Designing a minibinder for the C-terminal region of Chitinophaga TonB

The target is the C-terminal region of a TonB protein from Chitinophaga, with this sequence: MCLLFFSIAGFTQDVNAYKAEYDTITKKIVNDIQFPKELRQQCKSITVSFILSYTNGIREREIIFSKNFPSALKEEFVSKVKVFDAVKWKNIFPGATKSKNFSILIPIIYYFDDSCREKMTSVNFAETVSGGFSFDKTLTSAIYFLKPLSVSLVSWPGKALL

The starting design is a 72-residue minibinder: MEEIRKLLEEIKKLVDEKDFEAVEKVTELITQIAQLAGKKPETVKTLLDLYFEAKNPEEYYKKGEEYIKSKQ

Folding the sequences together gives this model.
Amino acid sequence: MCLLFFSIAGFTQDVNAYKAEYDTITKKIVNDIQFPKELRQQCKSITVSFILSYTNGIREREIIFSKNFPSALKEEFVSKVKVFDAVKWKNIFPGATKSKNFSILIPIIYYFDDSCREKMTSVNFAETVSGGFSFDKTLTSAIYFLKPLSVSLVSWPGKALL
Amino acid sequence: MEEIRKLLEEIKKLVDEKDFEAVEKVTELITQIAQLAGKKPETVKTLLDLYFEAKNPEEYYKKGEEYIKSKQ
Repeated sequence: MCLLFFSIAGFTQDVNAYKAEYDTITKKIVNDIQFPKELRQQCKSITVSFILSYTNGIREREIIFSKNFPSALKEEFVSKVKVFDAVKWKNIFPGATKSKNFSILIPIIYYFDDSCREKMTSVNFAETVSGGFSFDKTLTSAIYFLKPLSVSLVSWPGKALL
Repeated sequence: MEEIRKLLEEIKKLVDEKDFEAVEKVTELITQIAQLAGKKPETVKTLLDLYFEAKNPEEYYKKGEEYIKSKQ
């Protein structure tokens, strides 16, 4: 995988600006978007996606969520969406920001560390991966796919002694 | 083209493992393919359906390559 990026054209892009921006997005999702307690107790890993759309450089207010996006998690993303206003998308997708209209699809893999004991099955695998890429809304703008973000969760929120 | 075949081969290897670590890697690889193949999120489901419907690995690779070409 790294060799493919190295071979294709990554040499002419600002790899450092890309990495810094990608890491910033990851930190915002990890630190500012709180995974709901009731979903943690389910101990079920899930891949979800959301789409941010831009017209003339301005983020549209509507966030488009994948069909499998849990309602409590949607609420958290809607309430915190301003954290993405500082993202410089030109550092990730320079071609996208040249367009009047573009959209960024942001996949997030929420996985539970060894605290979850269920084994993955073929059915669970397919649903886990493909479920995060199904949408009710027809998407007409150019869509750019962010590299999936991974967020590690524990089913038992850390509990301080006393 | 050869790049696409290698990506499909890696996806098959990872899906065969059926392990959560493979979920992360498969999602990343399929997202790369979707970016190359017309930037449609439904490409993810289509490629996974082809994997599970194919009678053998060569059928999966052939149909996957044909699908991706048709979207470029």

Every structure and every effect on binding described here comes from computation, not from experiment.

The starting design serves as the current lead. Its loop residue Asp19 grazes the target's Met120 and Phe125. What does Asp19→Asn do to the binder's predicted affinity? Nothing meaningful. Asparagine makes the same faint contacts, so the negative charge seems to matter little here. The current lead stays.

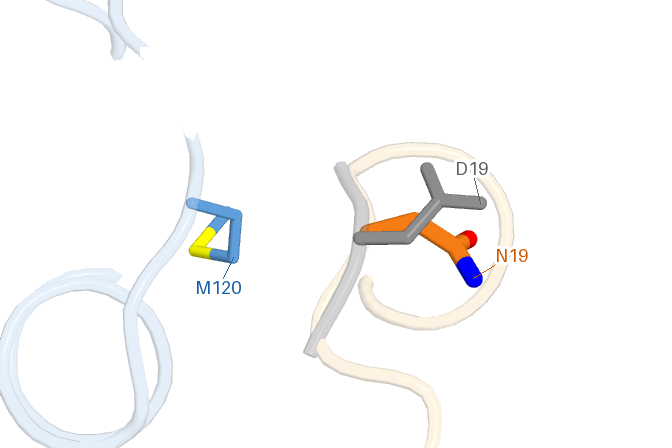
Asp19→Asn beside the target's Met120, with the old side chain in gray, the new one in orange and the target in blue. These views use one predicted model apiece and draw its polar contacts as dashes; only those that persist from model to model count as bonds in the text.

The binder's Leu14 brushes the target's Phe125, Val23 rests against Phe125 and Thr128, and Val44 sits on Phe133. Is Leu14→Val + Val23→Ile + Val44→Tyr harmful or helpful to the modelled complex? Harmful, and the variant is dropped. It cannot be placed reliably on the target. Tyrosine may be too bulky for a valine's place, but any of the replacements could be responsible.

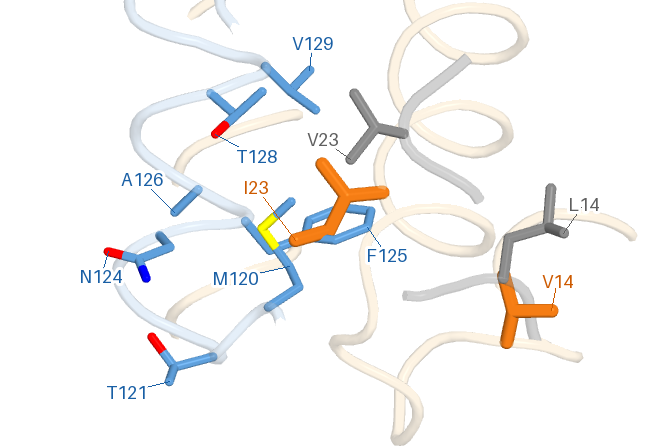
Val23→Ile and Leu14→Val, overlaid on the current lead's pose near the target's Phe125, Thr128 and Val129.

Val26, in the binder's second helix, lies against the target's Phe125 and Val129. If Val26→Asn went into the binder, would the complex be more or less stable? Much less stable, by prediction, with no dependable binding position. An amide between hydrophobic side chains probably gives up water without finding new hydrogen-bond partners. Valine stays.

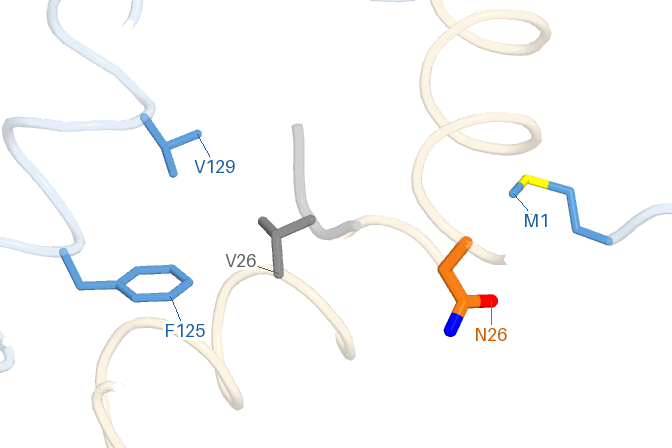
Val26→Asn, overlaid on the current lead's pose near the target's Phe125 and Val129.

The binder's Gln35 lies against the target's Phe145 and hydrogen-bonds to its backbone. Does Gln35→Ala render the binder less effective? Yes, predicted binding is weaker and the docking becomes uncertain. Alanine's methyl group can neither make that bond nor cover as much surface, which likely explains the loss. Glutamine is retained.

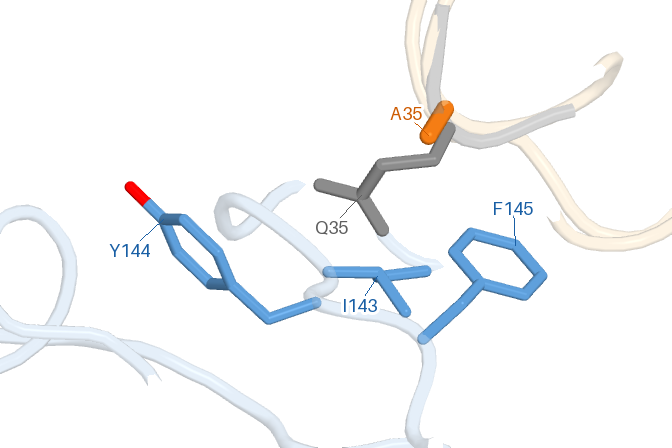
Gln35→Ala beside the target's Ile143, Tyr144 and Phe145.

Glu42, in the binder's third helix, only skims the target's Phe133. What does Glu42→Leu do to the computed affinity? It lowers it sharply, leaving no trustworthy arrangement of the two proteins. So faint a contact does not explain this, though it shows that adding hydrophobicity near an aromatic ring is no guarantee of a gain. The current lead is unchanged.

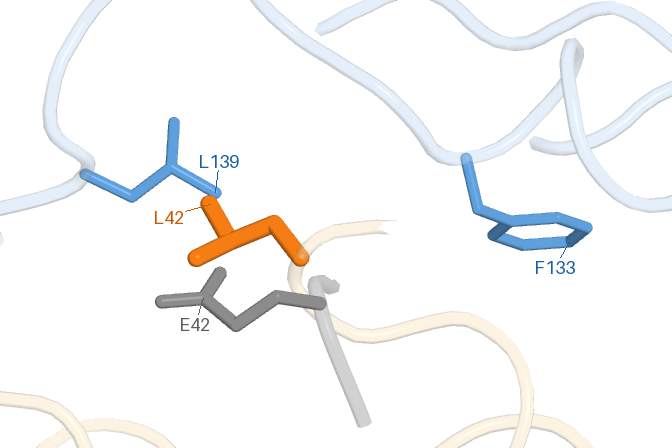
Glu42→Leu near the target's Phe133 and Leu139.

In the binder's second helix, Glu28 meets the target's Lys147, while Ala34 and Gln35 meet Phe145, the glutamine also bonding to its backbone. Is Glu28→Met + Ala34→Asn + Gln35→Arg harmful or helpful to the complex? Very harmful in the prediction, which settles on no clear binding mode. The variant removes an acid near a lysine, puts a polar group by an aromatic ring and replaces the bonding glutamine. These costs cannot be separated, and none of the replacements is kept.

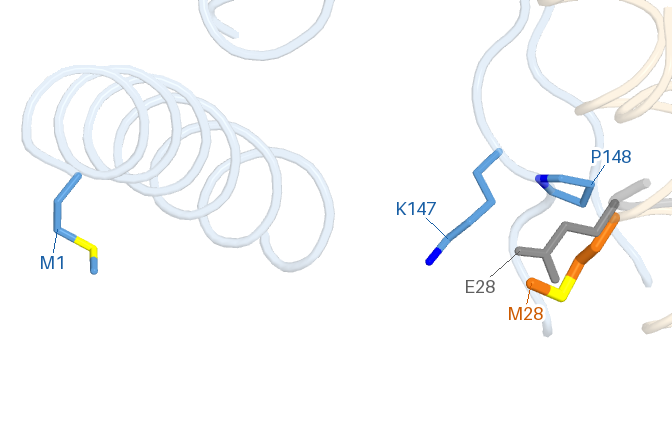
Glu28→Met beside the target's Lys147 and Pro148.

Lys39, in the loop between the binder's second and third helices, makes glancing contact with the target's Ile143, Tyr144 and Phe145. With Lys39→Gly, would the complex be more or less stable? More stable, as computed, and this variant becomes the current lead. Gly39 still only brushes Ile143 and Phe145, but the binder's Gln35 gains a hydrogen bond to the backbone of Ile143. Glycine's small size and backbone freedom may let the two loops fit together better.

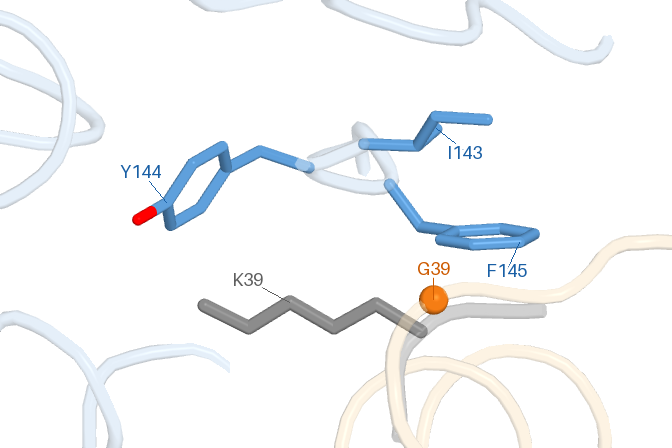
Lys39→Gly beside the target's Ile143, Tyr144 and Phe145.

The binder's Val26 lies by the target's Phe125 and Val129, Ile30 grazes Val129, and Lys40 grazes Leu139 and Phe145. Does Val26→Glu + Ile30→Gln + Lys40→Glu render the binder less effective? Yes, far less in the model, and its placement is unreliable. A charge at position 26 plausibly suits this hydrophobic patch no better than asparagine did, although the other replacements may contribute. The variant is set aside.

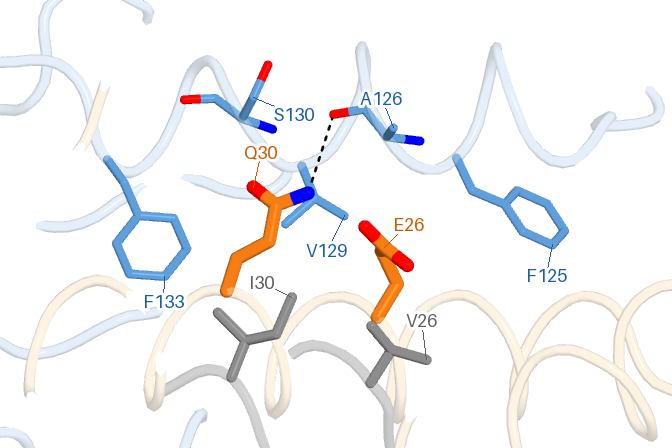
Val26→Glu and Ile30→Gln near the target's Phe125, Val129 and Phe133.

In the current lead, Val44 of the third helix rests on the target's Ser130 and Phe133. What does Val44→His do to the predicted affinity? It lowers it greatly, so valine stays. Histidine reaches the target's Phe133 and Phe145, but the binder shifts. Its Phe20, Thr31 and Lys45 find new contacts, while Val15 and Ala22 leave the target's Phe125 and Val23 leaves Thr128. Together with the earlier tyrosine variant, this suggests that a large, partly polar ring fits poorly here.

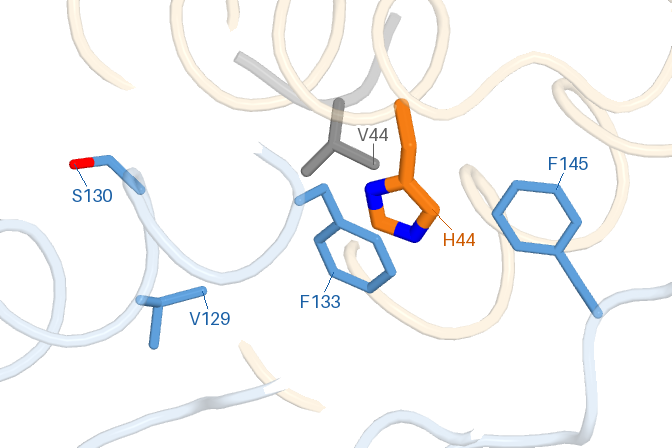
Val44→His among the target's Val129, Ser130, Phe133 and Phe145.

The binder's Thr27 nestles among the target's Ile109, Phe133 and Pro148. Is Thr27→Trp harmful or helpful to the modelled complex? Very harmful, and it is not kept. Tryptophan keeps those neighbours, reaches the target's Thr47, Val48, Pro107, Val129 and Gly132, and hydrogen-bonds to the backbone of Val129. Meanwhile the binder's Val26 loses the target's Phe125, Glu28 loses Pro148, and Pro41 loses Phe133. The large ring probably gains its own contacts by wedging the surrounding surfaces apart.

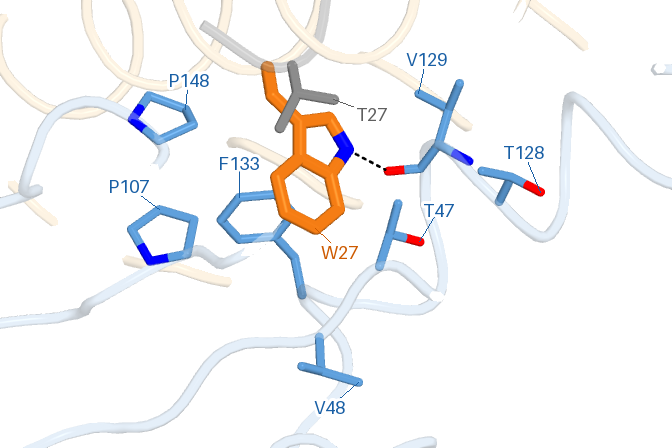
Thr27→Trp among the target's Thr47, Val48, Pro107, Val129, Phe133 and Pro148.

The binder's loop residue Glu17 has no lasting contact with the target, Asp19 brushes the target's Phe125, and Ile30 brushes Val129. If Glu17→Gln + Asp19→Asn + Ile30→Ala went in, would the complex be more or less stable? Much more stable, by prediction, making this the current lead. None of the new side chains holds a steady contact. Elsewhere, the binder's Phe20 gains the target's Phe125, Val44 gains Phe145, and Lys45 gains Ser134, while Val15 and Ala22 leave Phe125 and Val23 leaves Thr128.

Less bulk at position 30 may let the helices reseat, or less negative charge in the loop may help. Asp19→Asn was neutral alone in the starting design, but the credit here belongs to the combination.

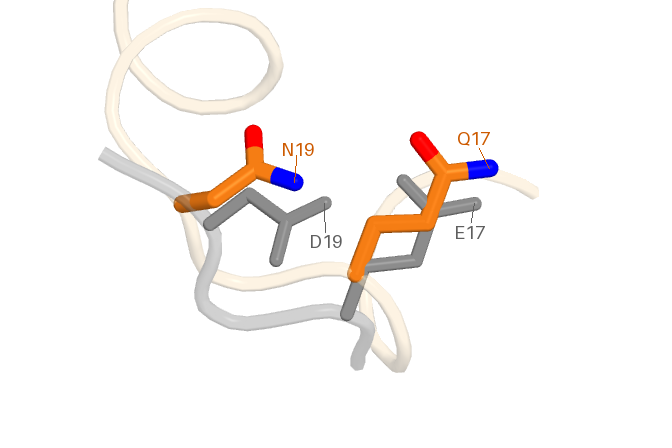
Asp19→Asn and Glu17→Gln, with no target residue close enough to be drawn.

The binder's Gln35 now hydrogen-bonds to the backbone of the target's Ile143 and Phe145 and lies against Tyr144 and Phe145. Does Gln35→Leu render the binder less effective? Yes, predicted binding is far weaker, with no well-defined docking. Leucine could suit the aromatic rings, but it offers the backbone no polar partner, which is the likely problem. Glutamine remains.

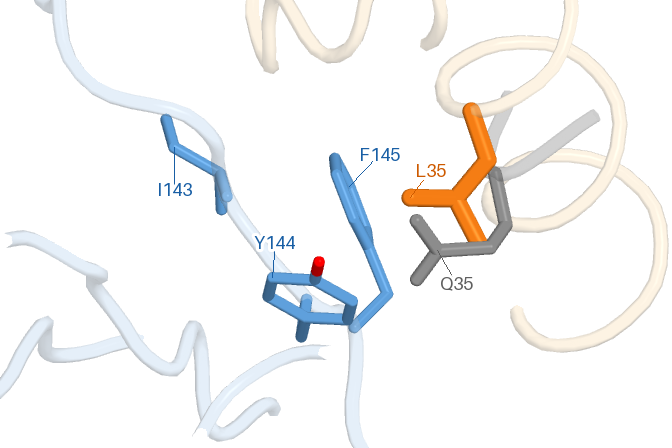
Gln35→Leu beside the target's Ile143, Tyr144 and Phe145.

The binder's Lys18 skims the target's Ser122, Gln35 bonds to the backbone of Ile143 and Phe145, and Lys45 lies along Ser130, Phe133 and Ser134. What does Lys18→Arg + Gln35→Met + Lys45→Arg do to the computed affinity? It lowers it, and the variant is discarded. Arg18 settles against the target's Ser122, and the binder's Pro41 picks up Leu139. Arg45 forms a salt bridge with the target's Glu127 and a hydrogen bond to Ser130, but leaves Phe133 and Ser134. Met35 touches Tyr144 and Phe145 without the backbone bonds. That loss may outweigh the gains, though no replacement is isolated.

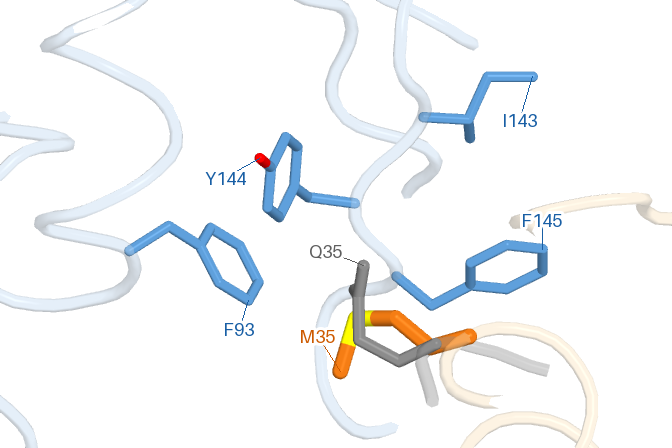
Gln35→Met near the target's Phe93, Ile143, Tyr144 and Phe145.

Asp49, in the binder's third helix, hydrogen-bonds to the target's Ser130. Is Asp49→Ser harmful or helpful to the predicted complex? Very harmful, so aspartate stays. Serine has no steady contact and is probably too short to make the bond. The contact changes that accompanied the Glu17, Asp19 and Ile30 replacements also reverse, suggesting that this bond helps hold the binder in its newer seating.

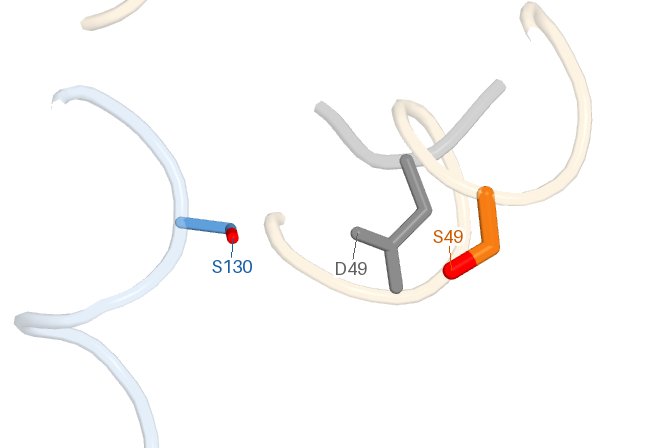
Asp49→Ser near the target's Ser130.

The binder's Glu24 rests on the target's Ile109, Gln35 bonds to the backbone of Ile143 and Phe145, and the terminal Gln72 makes no regular contact. With Glu24→Lys + Gln35→Asn + Gln72→Glu, would the complex be more or less stable? Far less stable as modelled, and the binding position is in doubt. Asparagine keeps the amide but may not reach far enough, and the charge reversal at position 24 could also cost something. The current lead stands.

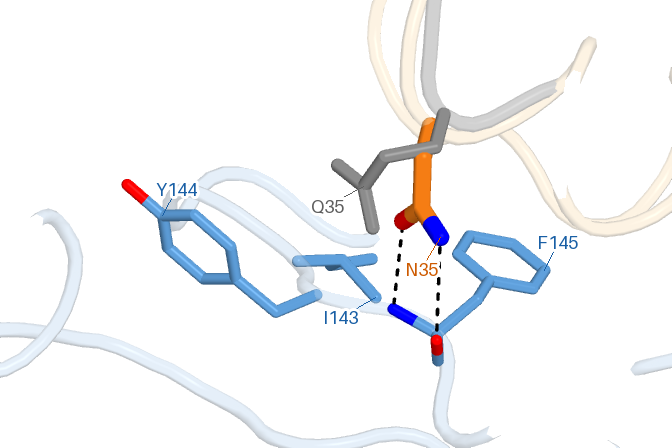
Gln35→Asn beside the target's Ile143, Tyr144 and Phe145.

Along the binder's second helix, Glu24 touches the target's Ile109, Thr27 touches Ile109, Phe133 and Pro148, and Thr31 touches Phe133, Phe145 and Pro148. Does Glu24→Arg + Thr27→Val + Thr31→Pro render the binder less effective? Yes, much less by prediction, and nothing is carried forward. Arg24 keeps its contact and Val27 adds the target's Pro107, but Pro31 retains only Phe145. The binder moves, and among other changes its Gln35 loses Tyr144 and the bond to Ile143. Proline may distort the helix that presents these residues, though it is not tested alone.

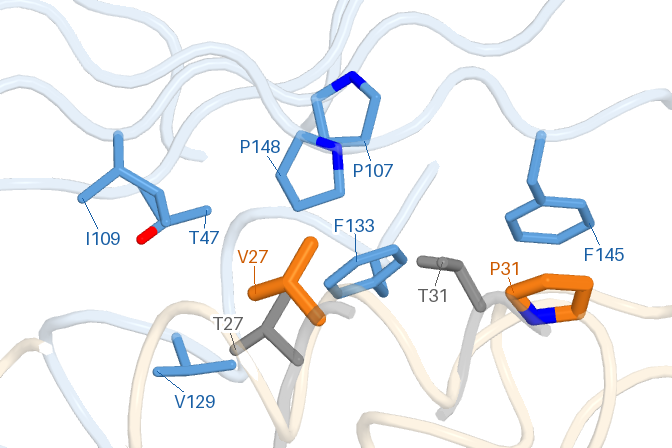
Thr27→Val and Thr31→Pro near the target's Pro107, Ile109, Phe133, Phe145 and Pro148.

Asp16, in the loop after the binder's first helix, has no persistent contact with the target. What does Asp16→Asn do to the predicted affinity? It raises it, and this variant becomes the current lead. Asparagine makes no steady contact either, so the contacts offer no explanation. Removing the charge might alter the loop's shape or its longer-range electrostatics.

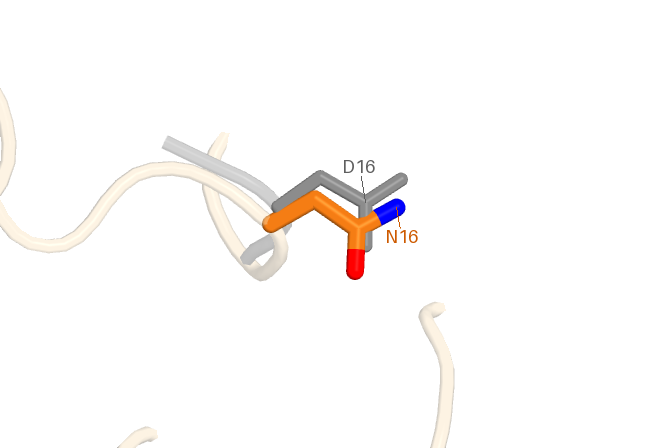
Asp16→Asn, with no target residue close enough to be drawn.

The binder's Gln35 still bonds to the backbone of the target's Ile143 and Phe145 and rests against Tyr144 and Phe145. Is Gln35→Glu harmful or helpful to the computed complex? Harmful, so glutamine is kept. Glutamate only grazes the target's Phe93, Tyr144 and Phe145, and the backbone bonds disappear. It has nearly glutamine's shape, but it is charged and cannot donate a hydrogen bond, which suggests that the amide itself matters.

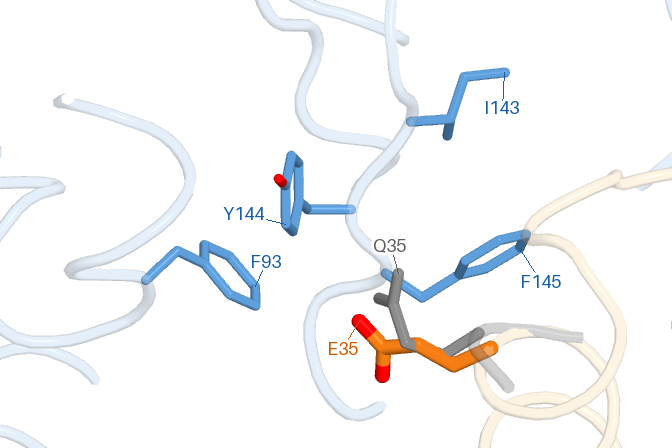
Gln35→Glu near the target's Phe93, Ile143, Tyr144 and Phe145.

The binder's Lys18 brushes the target's Phe125, Phe20 lies on Ile109 and Tyr111, and Pro41 sits among Leu105, Phe135 and Ile143. If Lys18→Phe + Phe20→His + Pro41→Asp went in, would the complex be more or less stable? Much less stable, by prediction, with no credible placement on the target. Histidine and aspartate both bring polar groups into hydrophobic surroundings, a plausible cause, though the blame cannot be divided. The variant is dropped.

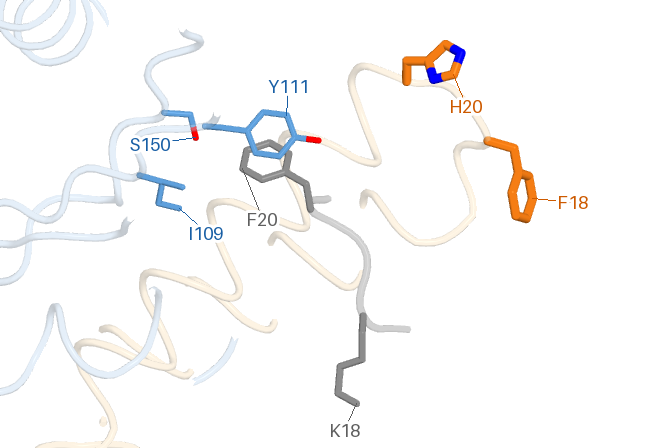
Phe20→His and Lys18→Phe, overlaid on the current lead's pose near the target's Ile109, Tyr111 and Ser150.

The best design overall carries Asp16→Asn + Glu17→Gln + Asp19→Asn + Ile30→Ala + Lys39→Gly. It is predicted to bind far better than the starting design, and its interface is modelled with confidence.

Its sequence is: MEEIRKLLEEIKKLVNQKNFEAVEKVTELATQIAQLAGGKPETVKTLLDLYFEAKNPEEYYKKGEEYIKSKQ

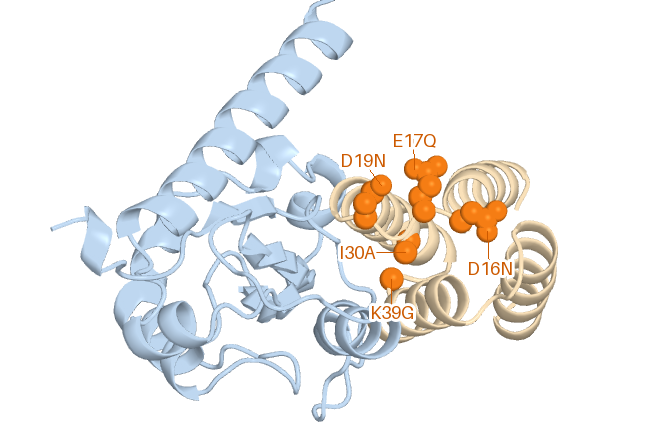
The whole final complex, with the target in pale blue, the binder in pale orange and the side chains that differ from the start as orange spheres.

For this target, the predictions favor two helices with a close, largely hydrophobic fit. The binder's Phe20 covers the target's Ile109 and Tyr111, while Val23, Leu48 and Phe52 line the target helix bearing Phe125, Val129 and Phe133. Compact side chains at binder positions 27, 31, 34 and 44 fit around the target's Phe133, Phe145 and Pro148. The binder's Pro41 sits among the target's Leu105, Phe135 and Ile143, and Glu28 and Lys45 lie along Lys147 and Ser134 respectively.

The predictions also favor well-placed polar groups. Binder position 35 needs glutamine, with both the reach and the amide to bond to the backbone of the target's Ile143 and Phe145. Asp49 bonds to the target's Ser130, Glu24 to Ser150, and in the final model the backbone of Gly39 bonds to that of Ile143. Asparagine is favored at binder position 16, as is the combination of Gln17, Asn19 and Ala30, although these residues make no steady contact.

The computed results argue against bulky rings at binder positions 27 and 44, polar side chains at 26, leucine at 42, and giving up Gln35 or Asp49. More tentatively, since the evidence comes from combined replacements, they argue against proline at 31 and polar residues at 20 and 41.